Side-chain substitutions in a nanobody against a TfoX domain protein

The target was a TfoX N-terminal domain-containing protein from Enterobacterales.

Target sequence: MPVYDELTQYILDQIAPLGRFAVRRMFGCTALFHDGLMVLLIDPAGRLFLKTDADSLSRFTAAGCEPFTYTRRGADGTMKAVALSFYTLPDALLEDQEALIAWVRSAIDAAKRADHGKKRAARPPRPAAG

Starting nanobody, numbered sequentially rather than by an antibody scheme: EVQLVESGGGLVQPGRSLTLSCAASGFTFSVSPMGWYRQAPGKQRELVAAIYEALTEYADSVKGRFTISRDNAKNSIYLQMNSLRPEDTALYYCARISYSSSGGEYNYWGQGTQVTVSS

Predicted starting complex, target first:
Amino acid sequence: MPVYDELTQYILDQIAPLGRFAVRRMFGCTALFHDGLMVLLIDPAGRLFLKTDADSLSRFTAAGCEPFTYTRRGADGTMKAVALSFYTLPDALLEDQEALIAWVRSAIDAAKRADHGKKRAARPPRPAAG
Amino acid sequence: EVQLVESGGGLVQPGRSLTLSCAASGFTFSVSPMGWYRQAPGKQRELVAAIYEALTEYADSVKGRFTISRDNAKNSIYLQMNSLRPEDTALYYCARISYSSSGGEYNYWGQGTQVTVSS
């Protein structure tokens, strides 16, 4: 029977007050989804990353968190390093359930804001005056 | 209501290239994982490529030959298929990847576009 590894199960147990999460292996990571939005990644080394956006990013950088960086093959065949809108979880949060829940909630909110902002950004731009 | 419309399939000779397109509507494109799946006759549907932001994943059988990309302004994903082989023959589906509350996979699918690679 497939079971989640200990880290994944621990995180799911700790954030259960936020509701149900779906788990899938994707992109070489364990990805956690809330309401169809990807909000948390666990890489093969066991590092946790939370979804960020422009509103939440400064908290992560101020805490010394680093972006998830991925190397991908570009259209010209060259390998390029790119950063995702996911940042490392501060280490202390793993032992502080209340703080962990708060930071994961911020990841859910960031994912929702990106969702709503993209829908509005799909409108044609208005002509500039002059 | 989610809509996914695939195009670009066809009959091509081995070694040639083909670009598949998928136009999406009815959901928030930029924050949804998207993918290409394929189903050959007598086989189960399999993931070919997936994309979320810049993060991509490929089936081993297509690595180095296929490239998934997305254009958020056009709400579209693409699959560039190079060095096509007869074993790439399949019905190719665009998918918005989602999950049920029970944790099972629940994708939204297009109707598919046929790719046939033969001499």

All structures and changes in binding described here were predicted by computer, not measured in experiments.

The first step combined two substitutions in the binder, E57F in CDR2 and I97K in CDR3. E57 had rested against target F27 and hydrogen-bonded to its backbone, while I97 only grazed target R24 and M26. Predicted binding was greatly reduced, and the starting design remained the current lead. The variant could not be placed reliably on the target. Phenylalanine cannot make glutamate's side-chain hydrogen bond, but either substitution could have been responsible.

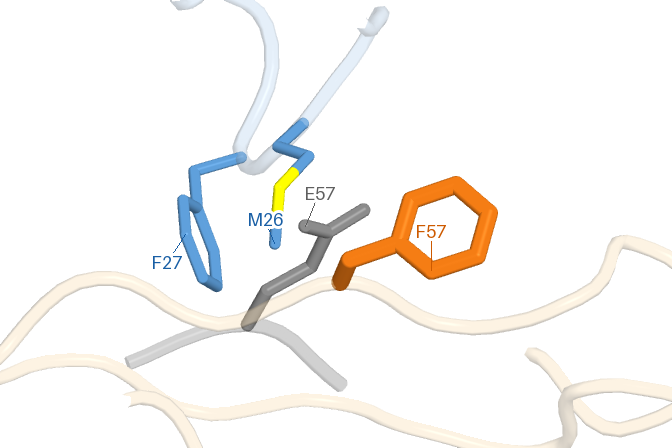
E57F beside target M26 and F27, with the old side chain in gray, the new one in orange and target residues in blue. Here and below, any dashes link polar atoms that lie close in one sampled model; the text counts only contacts that most of the models share.

Next came P33L in CDR1, where the proline had touched target F33. The modelled interface improved markedly, and this variant became the current lead. Leucine kept that contact and also reached target M26 and F27, suggesting that a longer nonpolar side chain covered this hydrophobic patch better. Binder E57 and Y99 also gained contact with target M26, although binder A50 lost its packing against target F27.

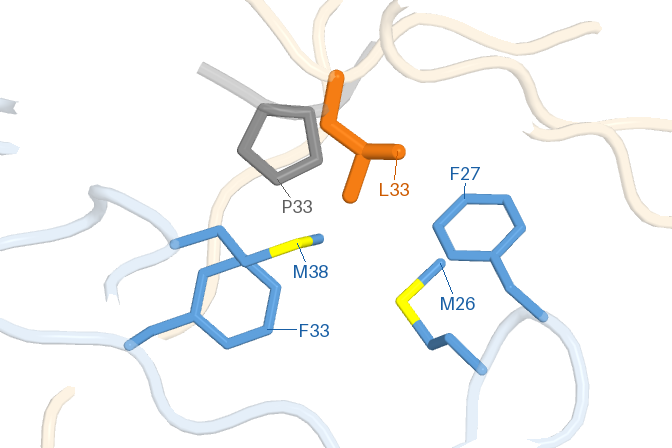
P33L with target M26, F27, F33 and M38.

E53V replaced a CDR2 glutamate that formed a salt bridge with target K51, lay against target L84, and hydrogen-bonded to both the side chain and backbone of target S85. The substitution was predicted to impair binding and was dropped. Of those contacts, valine kept only L84. Its hydrocarbon side chain offered neither a charge nor a hydrogen-bond acceptor, which probably explained the loss.

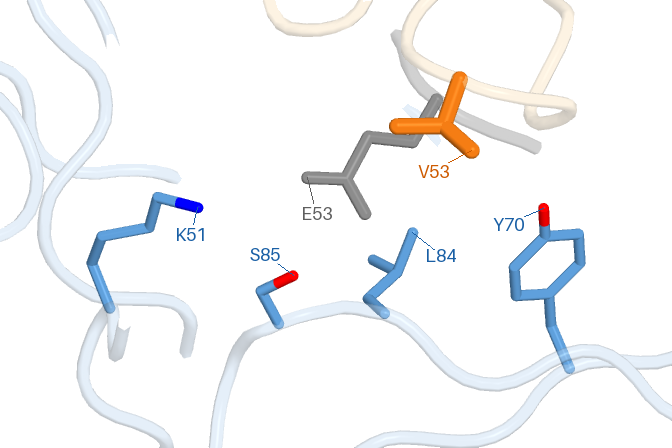
E53V with target K51, Y70, L84 and S85.

The following step paired A50L with E57D, both in CDR2. A50 had been only just within reach of target M26 and F27, whereas E57 leaned on both and hydrogen-bonded to the F27 backbone. Together the substitutions were expected to enhance affinity, and both were carried forward. L50 now sat against target M26 and F27, while the shorter D57 gave up M26 but kept its interactions with F27. Leucine plausibly filled space that alanine had left open, though neither substitution was tested alone.

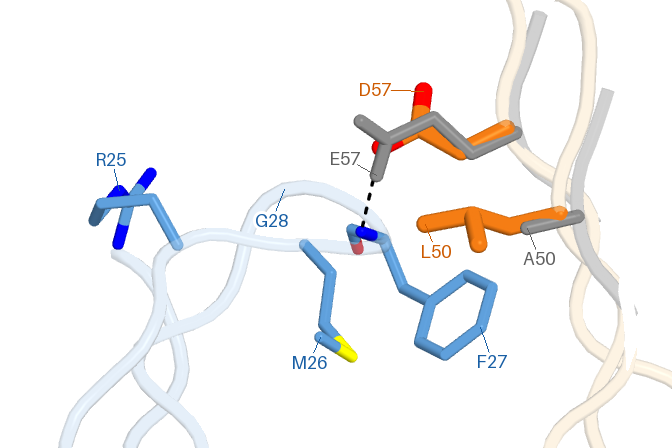
A50L and E57D with target R25, M26, F27 and G28.

Y52L changed a CDR2 tyrosine nestled against target F27, M38 and F86. Predicted binding was improved, making this the current lead. Leucine retained target F27 and M38 and exchanged F86 for L84. Nearby, the backbones of binder A54 and L55 gained hydrogen bonds to target Y70. A smaller but still hydrophobic side chain may have let the loop settle more snugly.

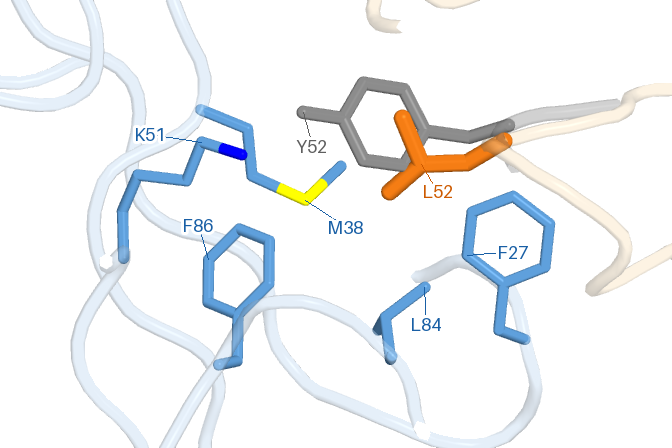
Y52L with target F27, M38, K51, L84 and F86.

E53K in CDR2 was then tried with S100E in CDR3. E53 still engaged target K51, L84 and S85, while S100 merely brushed target A22. The modelled interface deteriorated sharply, so neither was kept. K53 touched target L84 but lost the salt bridge and hydrogen bonds, and E100 made only glancing contacts. Putting a positive charge near target K51 was a likely cause, although S100E may have contributed.

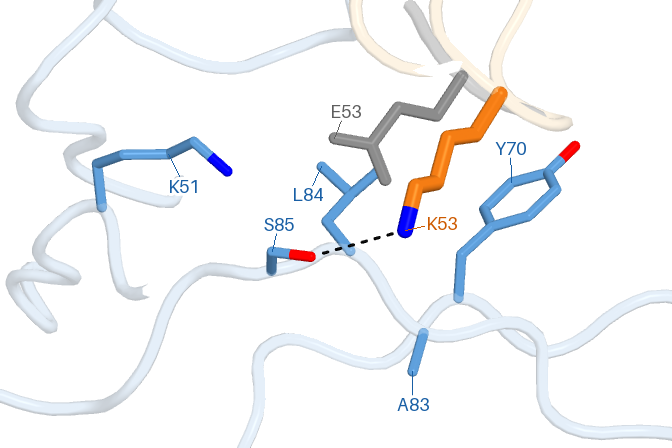
E53K with target K51, Y70, A83, L84 and S85.

E53I altered that glutamate alone, again replacing the partner of target K51 and S85. It was expected to reduce affinity severely, and the current lead stayed in place. No dependable bound arrangement emerged. Like valine, isoleucine cannot supply the carboxylate's polar interactions, so the result supported the idea that they mattered here.

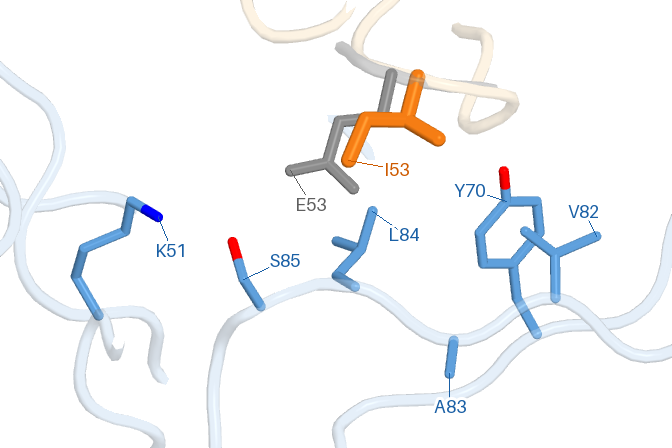
E53I with target K51, Y70, V82, A83, L84 and S85.

Another step joined L55Q in CDR2 to G104Q in CDR3. L55 had lain among target F27, F68, Y70 and L84, with its backbone hydrogen-bonded to Y70, while G104 scarcely met target R24. Predicted binding was much reduced, and the pair was set aside. Q55 lost target F68 and the hydrogen bond, and Q104 remained peripheral. A polar amide probably suited this largely aromatic pocket poorly, but its effect could not be separated from that of G104Q.

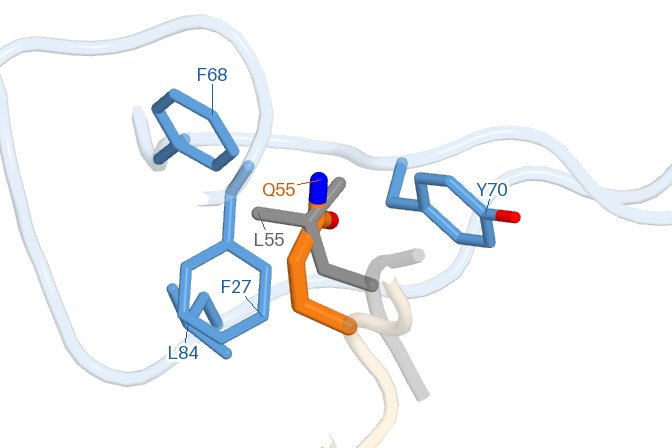
L55Q with target F27, F68, Y70 and L84.

L55F put an aromatic ring where the same leucine met target F27, F68, Y70 and L84. This was predicted to impair binding substantially and was not retained. Phenylalanine kept all of leucine's partners, so its own contacts did not explain the result. Elsewhere, binder L52 lost its packing against target L84, as did binder A54 against target Y70, hinting that the bulkier ring disturbed its neighbours.

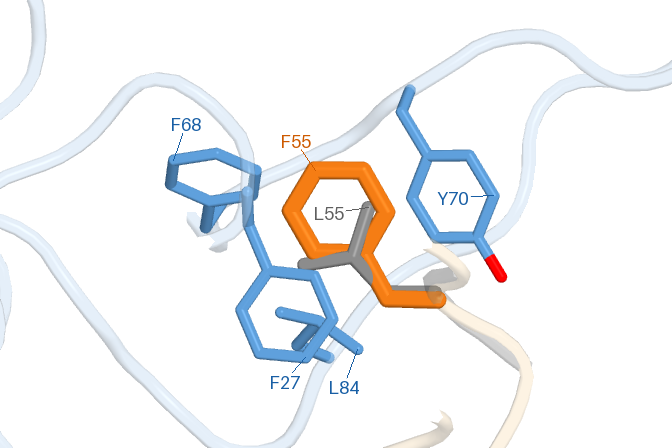
L55F with target F27, F68, Y70 and L84.

A54Y enlarged a CDR2 alanine that touched target Y70 and R72 and hydrogen-bonded to Y70 through its own backbone. Predicted binding was essentially unchanged, and the current lead kept alanine. Tyrosine made the same contacts, so the added ring apparently found little extra to hold.

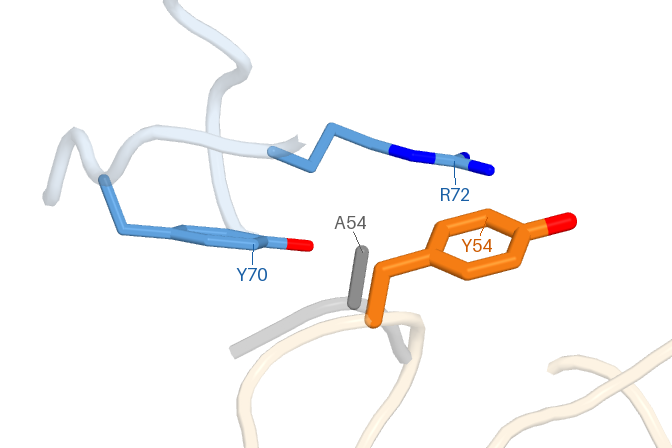
A54Y with target Y70 and R72.

With L52T, the side chain replaced was the CDR2 leucine spanning target F27, M38 and L84. The modelled interface deteriorated considerably, and leucine stayed. Threonine reached only target F27, and binder L55 lost its backbone hydrogen bond to target Y70. Although going from tyrosine to leucine had helped, threonine was probably too short and polar to span this patch.

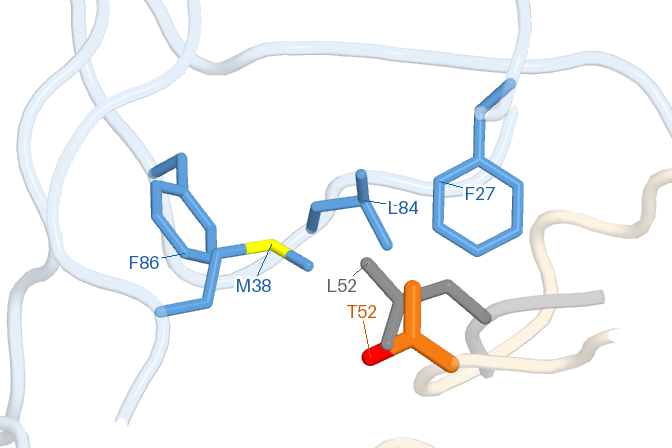
L52T with target F27, M38, L84 and F86.

A54P and D57E were made together in CDR2. A54 had contacted target Y70 and R72, and D57 had been hydrogen-bonded to the backbone of target F27. The combination was expected to reduce affinity greatly and was discarded. P54 kept the backbone hydrogen bond to target Y70, but its packing shifted to target V82 and L84. E57 kept its own hydrogen bond and added target M26. Proline's rigid ring may have reshaped the loop, though the return to glutamate could also have carried a cost.

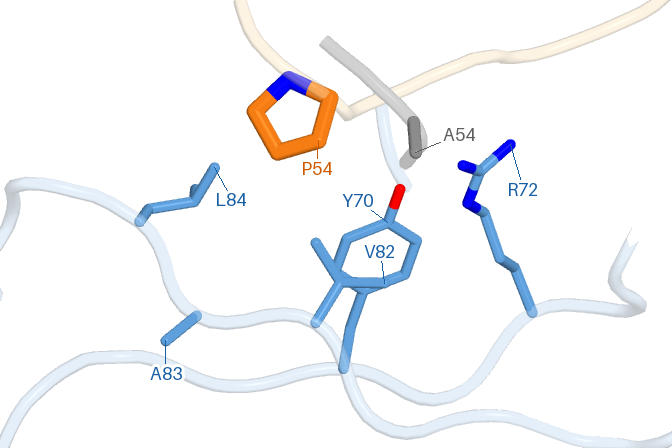
A54P with target Y70, R72, V82, A83 and L84.

L55I exchanged the CDR2 leucine lying among target F27, F68, Y70 and L84 for its isomer. Predicted binding was reduced, leaving the current lead as it was. Isoleucine touched the same residues, but the backbone hydrogen bond to target Y70 disappeared, as did the contact between binder L52 and target L84. Branching closer to the backbone seemed to fit less well, even with size and hydrophobicity preserved.

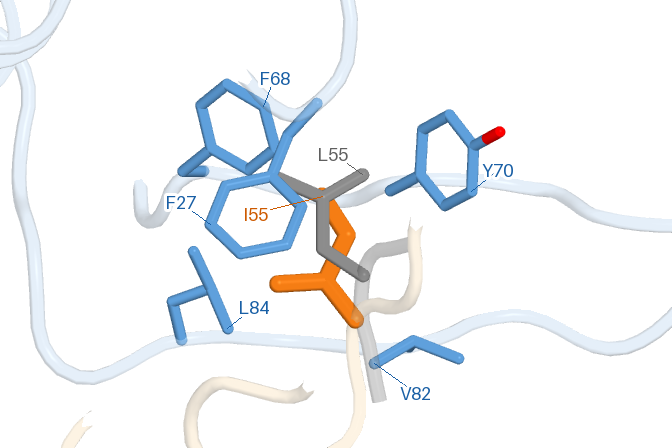
L55I with target F27, F68, Y70, V82 and L84.

The next step combined L52P and D57F in CDR2. L52 had rested on target F27, M38 and L84, and D57 had hydrogen-bonded to the F27 backbone. These substitutions were predicted to impair binding severely, and neither was adopted. The modelled complex was too uncertain for its contacts to be read. Proline could have distorted the loop and phenylalanine removed a hydrogen-bonding group, so either or both may have mattered.

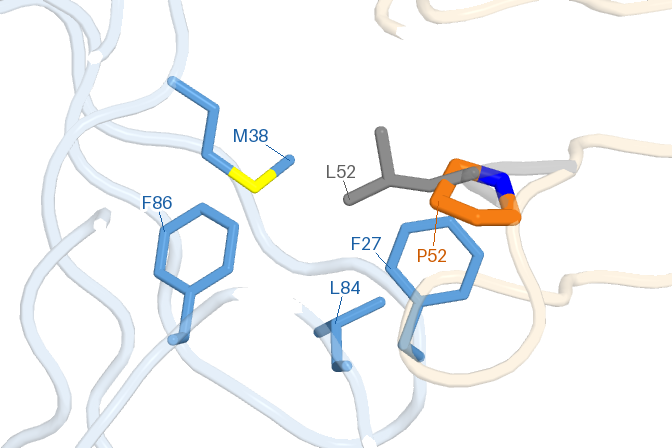
L52P with target F27, M38, L84 and F86, with the variant laid onto the earlier design's pose.

G103N replaced a CDR3 glycine whose backbone hydrogen-bonded to target R24. Predicted binding stayed about the same, and the substitution was not carried forward. Asparagine had no consistent contact with the target, suggesting that the glycine's hydrogen bond contributed little.

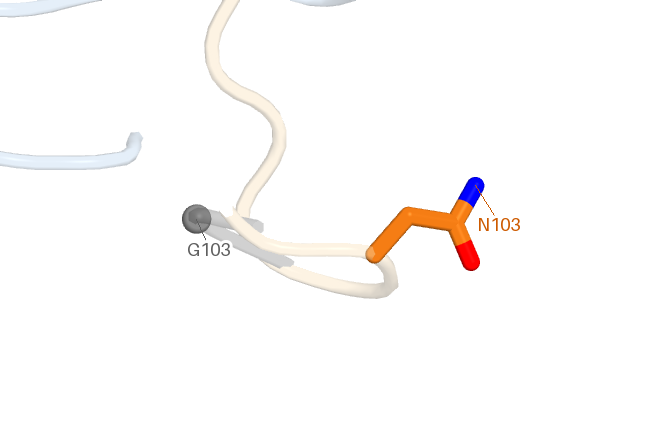
G103N, with the old binder laid onto the new pose and no target residue close enough to be drawn.

The best design overall carried P33L, A50L, Y52L and E57D. Its interface was modelled with confidence, and its predicted binding was greatly improved over the start.

Final sequence: EVQLVESGGGLVQPGRSLTLSCAASGFTFSVSLMGWYRQAPGKQRELVALILEALTDYADSVKGRFTISRDNAKNSIYLQMNSLRPEDTALYYCARISYSSSGGEYNYWGQGTQVTVSS

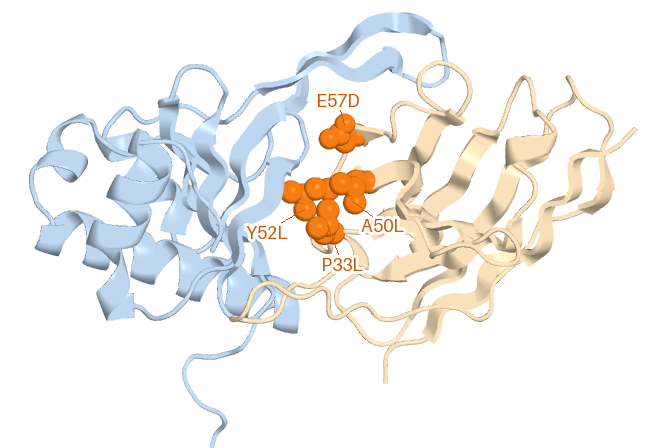
The whole final complex, with the target in pale blue, the binder in pale orange and the side chains that differ from the start as orange spheres.

Against this target, the predictions favored medium-sized hydrophobic side chains around target F27. Binder leucines at 33 and 50 covered it together with target M26, with position 33 also reaching target F33. Leucine at 52 extended toward target M38 and L84 and did better than tyrosine or threonine. Leucine at 55 met target F68 and Y70, where even isoleucine and phenylalanine fell short.

The predictions also favored polar anchors beside this patch: glutamate at binder 53 for target K51 and S85, and an acidic residue at binder 57 for the F27 backbone, with aspartate supported only in combination with L50. Alanine sufficed at binder 54, and position 103 tolerated asparagine. Binder T28, V31, R96, S98 and Y99 added contacts but were never varied.

The clearest things to avoid were nonpolar replacements at binder 53, a short polar residue at 52 and a change of shape at 55. Lysine at 53, glutamine at 55, proline at 52 or 54 and phenylalanine at 57 also accompanied large losses in predicted binding, though each was seen only alongside another substitution.